# Interface changes in an antibody Fv modelled against UmuD

Target, the error-prone repair protein UmuD from Gammaproteobacteria: MDLNAHCVSHPAATFYLRAEGESMTGVGIFPGDLLVVDKSLTPRHGDVVIALLDGGFTVKTLQLKPRLRLLPANPAFAPIDPSMSLSLELFGVVTHVIGNLRQRDGHSAR

Starting antibody Fv: VH: QVQLQESGPGLVKPSETLSLTCTVSGGSISSRFVDWTWIRQSPGKGLEWIGHIDYGGDYGYNPSLKSRLTISIDTSKTQFSLKLSSVTAADTAIYYCVRNPYTEPDDIWGQGTMVTVSS VL: DIQMTQSPSSLSASVGDRVTITCQASQDVRKDLNWYQQKPGKAPKLLIYDASMLLTGVPSRFSGSGSGTDFTFTISSLQPEDIATYFCQHETFNDSAFGGGTKVEIK

Predicted starting complex, target first:
Amino acid sequence: MDLNAHCVSHPAATFYLRAEGESMTGVGIFPGDLLVVDKSLTPRHGDVVIALLDGGFTVKTLQLKPRLRLLPANPAFAPIDPSMSLSLELFGVVTHVIGNLRQRDGHSAR
Amino acid sequence: QVQLQESGPGLVKPSETLSLTCTVSGGSISSRFVDWTWIRQSPGKGLEWIGHIDYGGDYGYNPSLKSRLTISIDTSKTQFSLKLSSVTAADTAIYYCVRNPYTEPDDIWGQGTMVTVSS
Amino acid sequence: DIQMTQSPSSLSASVGDRVTITCQASQDVRKDLNWYQQKPGKAPKLLIYDASMLLTGVPSRFSGSGSGTDFTFTISSLQPEDIATYFCQHETFNDSAFGGGTKVEIK
């Protein structure tokens, strides 16, 4: 099986980003992981998205109901209300996470 | 200013399909971060959520109605619709269509249309 | 499968009275609770979201409080135009539940 054929449904709209920070560890995204991002998908409730807020990229879970929020998957982080920002752009939907297990740290604690 | 108007037959026979259309004026049905909802109200009772379809085509249906229910959008006509099959007297209600923005909770409701299921 | 139990089902009060309506969720809904007003012959109108946040243009005599399972809606000084039925609502993406409503009348 070709990994590109498995992970990349829309090659012209697919981007690869490195995860930074720990706000999404509860959904299996750790610092240094490679995120497969599809810009052609319309973001849906519950998707993990790349958002641009006030010039900064963030990875969060999209909540549409009860109201639009960007949710972390780590209780140490607070939900983001994008109406409090000057600008919001949903860049794309994260469809796959590719982890490098040799590069991951700290997982032996649990 | 966005306005919503329900239309369809006011009387439907048992076992037939209830079909309603909500016409949206003064705005786009494809507007970003907008949800399109059907809600009904039985005479003398409270409100019941039927289901919704949003700007991206994602949808959800009330579990008690799901097997009989279709909600759809027609962007070329600026409409969204409700089809409820195999109706009974329990489906007699005022039916509302609703525009719900996800960003600011500022609902716009249609005026409602009474649908009676009777022989 | 969240159920909303609203009380009372009706009440009658004088102009200027403080009116209190309660809503109880069958499970913890945090602050995800809305309050609607429905005047006779009209569609419902959202007044309060997130348990306590007034929509723009809603008079300050209306208020909401609570979290978890127990919620309260208050009209601090009832006015004649407040004759309506009031509903609480909790919603998620895949479900929505309304309370049974409270009919408020002026005596």

The site centred on the UmuD loop from Leu64 to Leu68, where basic Lys65 and Arg67 lay on either side of Pro66. It also took in the loop from Thr42 to His45 and the strand residues Arg69, Leu88 and Leu90.

Antibody residues are marked HC (heavy chain) or LC (light chain) and numbered sequentially along each chain; unmarked residues belong to UmuD. All structures and effects on binding were computed, so they are plausible estimates rather than measurements. Each round was compared with the parent sequence, the best design up to that point.

## Round 1: HC D35N/Y55R and LC D50S

HC D35N/Y55R with LC D50S was predicted to be strongly deleterious and was discarded. In the parent sequence, HC Asp35 and LC Asp50 formed salt bridges with Lys65 and Arg67, respectively, while HC Tyr55 grazed Pro43 and Leu64. The variant could not be placed reliably, perhaps because losing two acids and adding an arginine suited this basic site poorly.

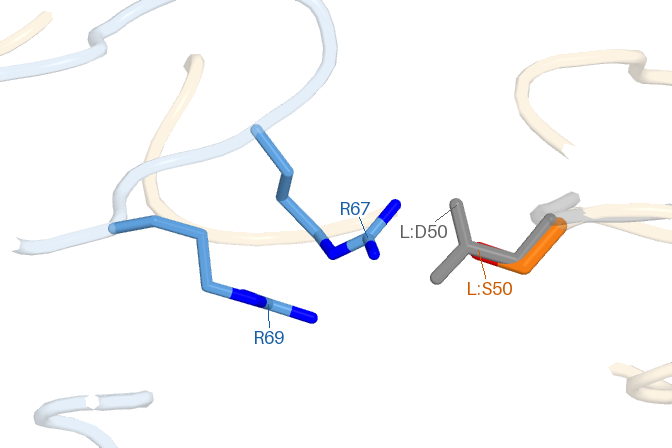
LC D50S is overlaid on the parent pose near Arg67 and Arg69, with the old side chain gray, the new one orange and target residues blue. Here and below, any dashes link polar atoms that lie close in one sampled model; the description keeps to bonds found in a majority of the models.

## Round 2: HC D58S and LC D32T

The calculation heavily disfavored HC D58S with LC D32T. HC Asp58 had rested against Arg44, and LC Asp32 against Pro66. No dependable complex emerged, leaving the loss of negative charge as a tentative explanation.

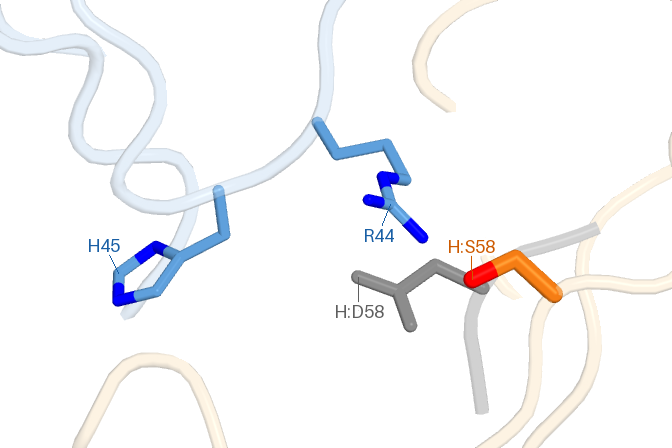
HC D58S is superimposed on the parent pose beside Arg44 and His45.

## Round 3: LC D50N/F93L

The LC D50N/F93L variant was predicted to bind far worse. LC Asn50 lacked the charge that had paired with Arg67, and leucine replaced an aromatic ring that had lain against His45, Leu64 and Lys65. With the binding geometry uncertain, either loss could have been responsible.

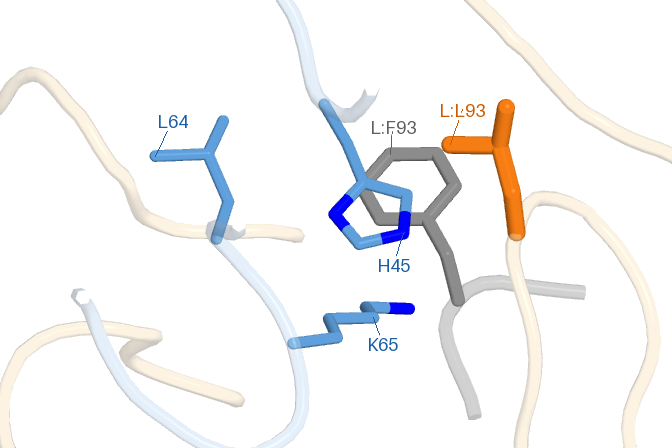
LC F93L is shown with His45, Leu64 and Lys65.

## Round 4: HC Y55I and LC D32G/D50M

Combining HC Y55I with LC D32G/D50M was predicted to diminish binding sharply. LC Gly32 had no side chain to offer Pro66, and LC Met50 could not form a salt bridge with Arg67. These losses plausibly mattered, although no trustworthy structure was obtained.

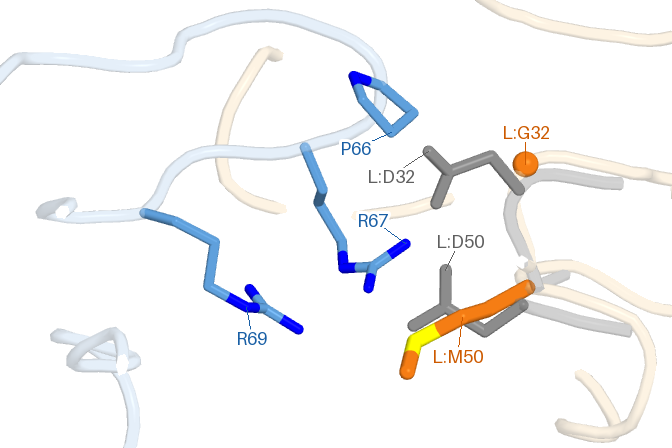
LC D32G/D50M is laid over the parent pose near Pro66, Arg67 and Arg69.

## Round 5: HC R32K and LC E91A

HC R32K with LC E91A was strongly disfavored by the calculation, and its position on UmuD was unresolved. The HC change conserved charge at a residue that only brushed Leu90. Removing the salt bridge between LC Glu91 and Lys65 was therefore the likelier cause.

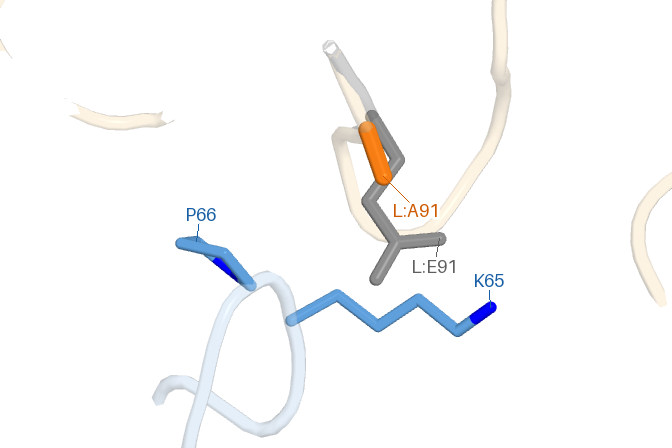
LC E91A is mapped onto the parent pose beside Lys65 and Pro66.

## Round 6: HC F33L and LC D50E/F93L

Much worse binding was predicted for HC F33L with LC D50E/F93L. Two aromatic rings contacting Leu64 were lost, including HC Phe33, which also met Leu90. LC Glu50 kept the charge facing Arg67 but lengthened the side chain. No reliable arrangement was available to separate these effects.

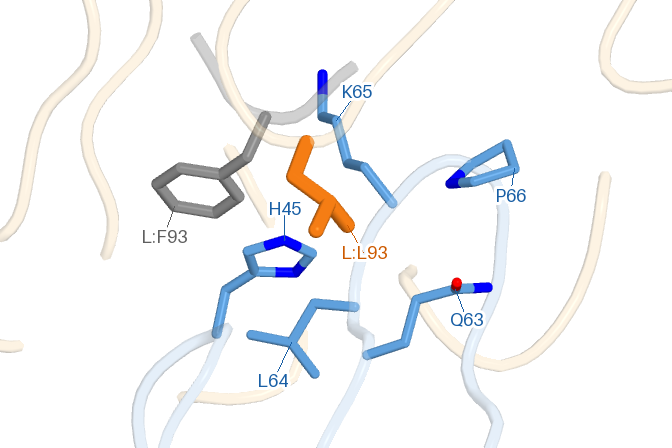
LC F93L is overlaid on the parent pose among His45, Gln63, Leu64, Lys65 and Pro66.

## Round 7: HC F33Y/D58E and LC Y49T

HC F33Y/D58E with LC Y49T was predicted to be neutral and was not retained. HC Tyr33 stayed against Leu90 but exchanged Leu64 for Leu68, HC Glu58 added a salt bridge to Arg44, and LC Glu91 gained contact with Pro66. In the framework, LC Thr49 lost most of the tyrosine's packing against Arg67. Gains and losses may have cancelled.

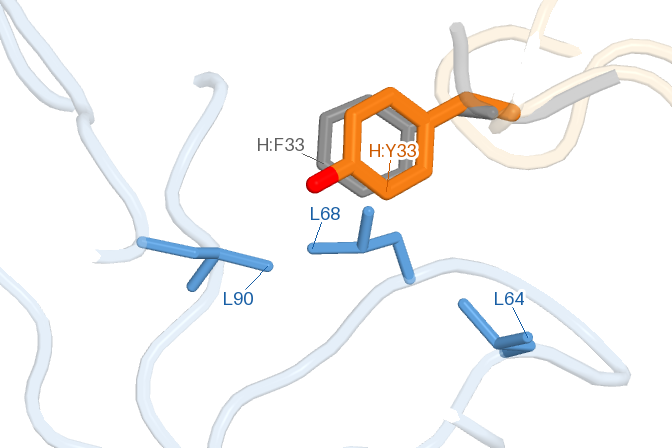
HC F33Y appears with Leu64, Leu68 and Leu90.

## Round 8: HC D58K and LC D50G

Together, HC D58K and LC D50G were predicted to be highly deleterious, so the starting design remained the parent sequence. Although the complex was poorly defined, a positive charge near Arg44 and the loss of Arg67's acidic partner both seemed unfavorable.

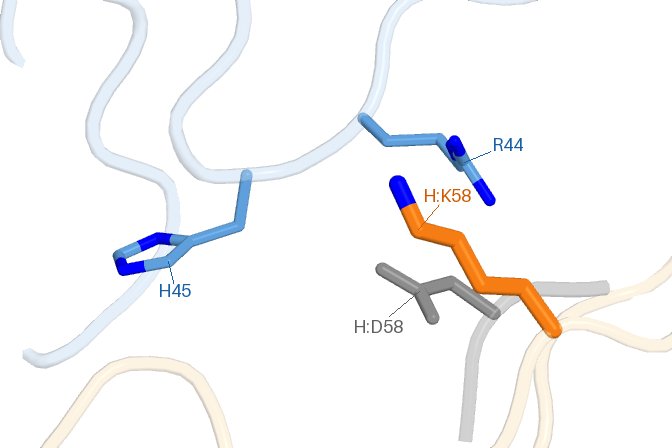
HC D58K is superimposed on the parent pose near Arg44 and His45.

## Round 9: HC D35S/G57D and LC N94Y

HC D35S/G57D with LC N94Y was predicted to boost binding and became the parent sequence. HC Ser35 gave up the salt bridge to Lys65, keeping only marginal contact. At two previously unengaged positions, HC Asp57 grazed Arg44 and LC Tyr94 settled against His45. The added aromatic packing may have contributed, but no change was isolated.

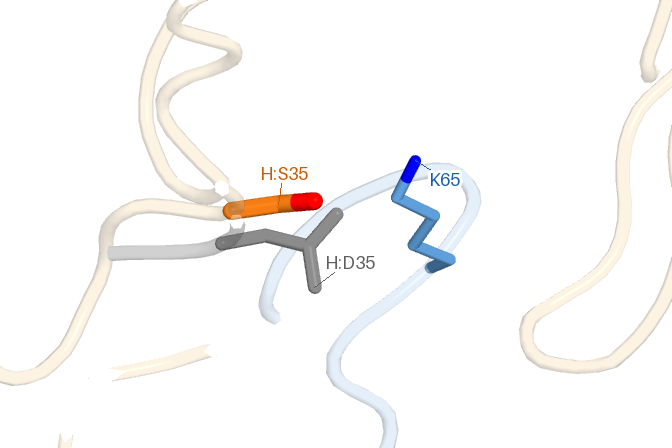
HC D35S is shown beside Lys65.

## Round 10: HC N100R and LC D32E/D50N

The calculation disfavored HC N100R with LC D32E/D50N. LC Asn50 lost the Arg67 salt bridge, probably the main cost, and only skimmed Arg69. LC Glu32 still met Pro66, while HC Arg100 traded a faint Lys65 contact for one with Pro66. Lys65 gained packing from LC Glu91 and a hydrogen bond from the LC Thr92 backbone, which apparently did not compensate.

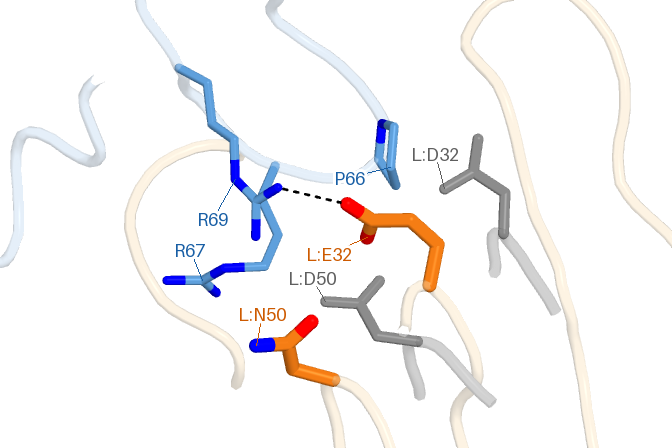
LC D32E/D50N appears with Pro66, Arg67 and Arg69.

## Round 11: HC Y102N and LC D50S/F93L

With HC Y102N and LC D50S/F93L, the antibody was predicted to bind far worse. HC Tyr102 had lain against Leu64 and Lys65 and shared a backbone hydrogen bond with Leu68. The LC changes simultaneously removed Arg67's acidic partner and a ring beside His45. Without a credible placement, the loss could not be apportioned.

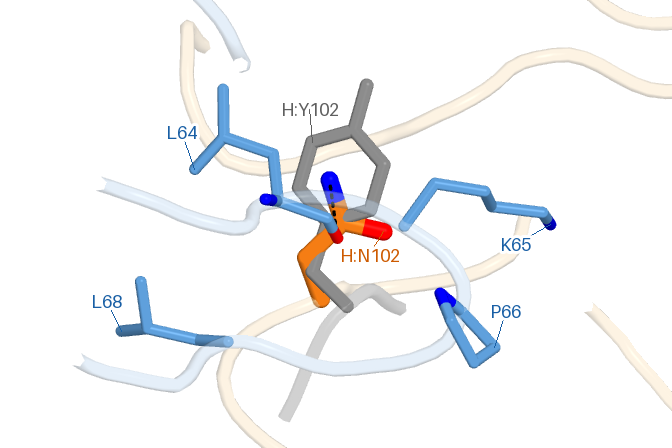
HC Y102N is shown with Leu64, Lys65, Pro66 and Leu68.

## Round 12: LC R30E/D32N

LC R30E/D32N was predicted to be beneficial and was carried forward. LC Asn32 preserved the Pro66 contact, and neither residue at LC position 30 engaged UmuD steadily. Elsewhere, HC Arg32 gained a hydrogen bond to the Pro43 backbone. Local contacts did not explain the gain, though a more negative net charge may have helped.

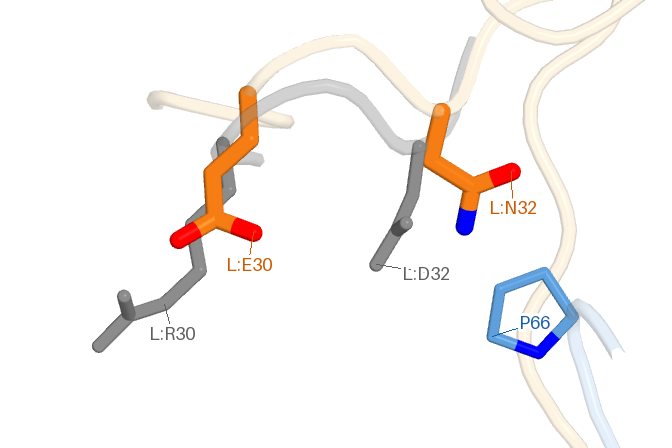
LC R30E/D32N is drawn with Pro66.

## Round 13: HC T37V and LC N32F

Better binding was predicted for HC T37V with LC N32F, and both entered the parent sequence. LC Phe32 reached beyond Pro66 to Arg67 and Arg69, plausibly because aromatic faces pack well against proline and arginine. LC Glu30 now formed a salt bridge with Arg69, and LC His90 met Pro66. HC Val37 scarcely reached Lys65, although an indirect contribution remained possible.

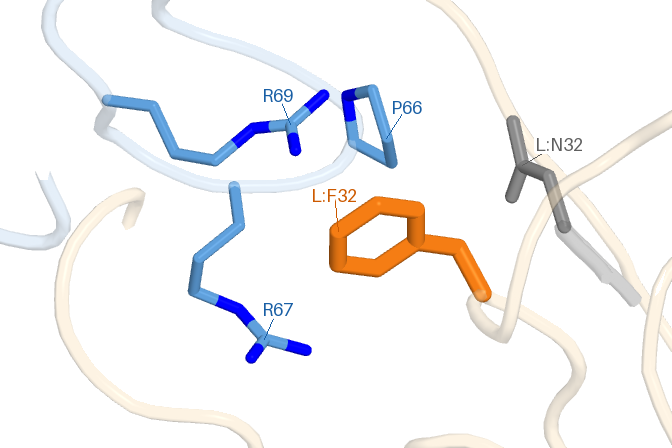
LC N32F appears beside Pro66, Arg67 and Arg69.

## Round 14: HC Y102N/D106N and LC T92D

HC Y102N/D106N with LC T92D was favored by the calculation and adopted. HC Asn102 lost the Lys65 packing but kept its Leu64 contact and Leu68 backbone pairing, adding a hydrogen bond to the Leu64 backbone. HC Asn106 remained unengaged, and LC Asp92 brushed Pro66 as well as Lys65. HC Tyr55 gained packing against Thr42, and the HC Gly56 backbone hydrogen-bonded to Arg44. The result suggested that the loss in round 11 owed more to its LC changes than to HC Y102N.

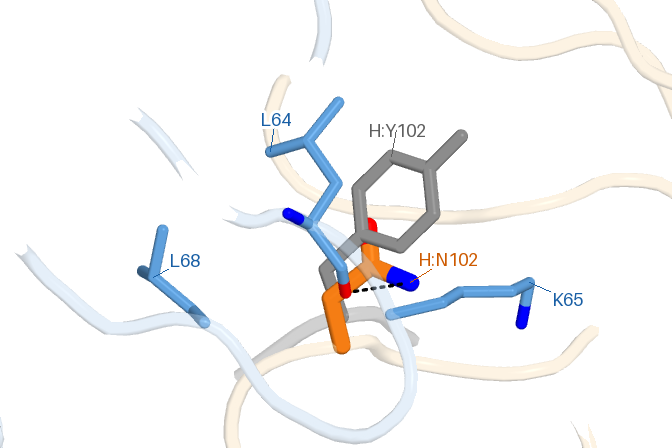
HC Y102N is drawn with Leu64, Lys65 and Leu68.

## Round 15: HC Y55K and LC F93Q

HC Y55K with LC F93Q was predicted to diminish binding greatly and was rejected. Flexible polar side chains replaced the rings that had covered Thr42 (HC Tyr55) and His45, Leu64 and Lys65 (LC Phe93). No convincing complex resulted, possibly reflecting lost packing and added positive charge.

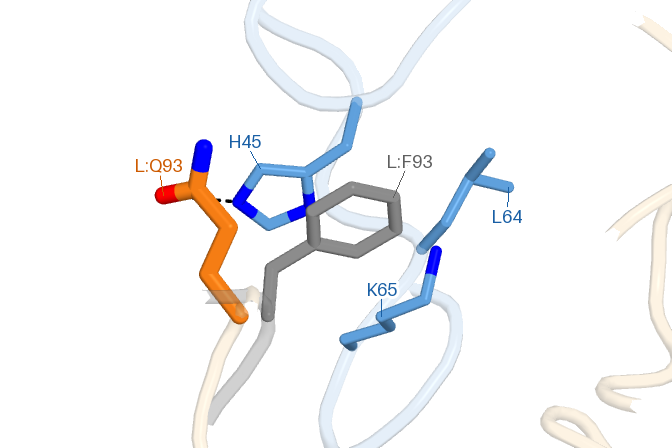
LC F93Q is shown near His45, Leu64 and Lys65.

## Final design: HC D35S/T37V/G57D/Y102N/D106N and LC R30E/D32F/T92D/N94Y

The best design combined the changes from rounds 9, 12, 13 and 14 and was predicted to bind far better than the starting antibody.

Final sequence: VH: QVQLQESGPGLVKPSETLSLTCTVSGGSISSRFVSWVWIRQSPGKGLEWIGHIDYGDDYGYNPSLKSRLTISIDTSKTQFSLKLSSVTAADTAIYYCVRNPNTEPNDIWGQGTMVTVSS VL: DIQMTQSPSSLSASVGDRVTITCQASQDVEKFLNWYQQKPGKAPKLLIYDASMLLTGVPSRFSGSGSGTDFTFTISSLQPEDIATYFCQHEDFYDSAFGGGTKVEIK

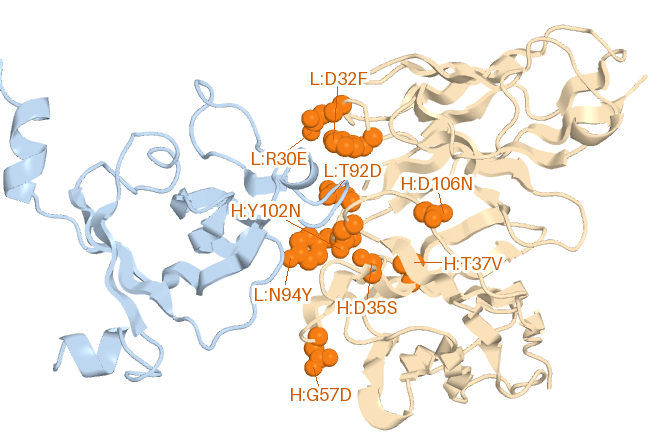
The final complex shows UmuD in pale blue and the antibody in pale orange, with side chains that differ from the start as orange spheres.

## What the predictions favored at this site

The predictions favored acids facing UmuD's basic residues. In the confidently modelled final interface, LC Glu91 paired with Lys65, LC Asp50 with Arg67 and LC Glu30 with Arg69, while HC Asp58 lay against Arg44 and hydrogen-bonded to the His45 backbone.

Aromatic rings supplied much of the packing: HC Phe33 against Leu64, Leu68, Leu88 and Leu90; LC Phe93 against His45, Leu64 and Lys65; LC Phe32 across Pro66, Arg67 and Arg69; LC Tyr94 on His45; and HC Tyr55 on Thr42. Small hydrogen-bonding side chains sufficed at HC Ser35, which ultimately bonded to Lys65, and at HC Asn102, beside the Leu64 backbone.

The predictions argued against replacing LC Asp50, LC Glu91 or LC Phe93, and against introducing basic residues at HC positions 55, 58 or 100. Because every change was made alongside others, these individual preferences remained inferences.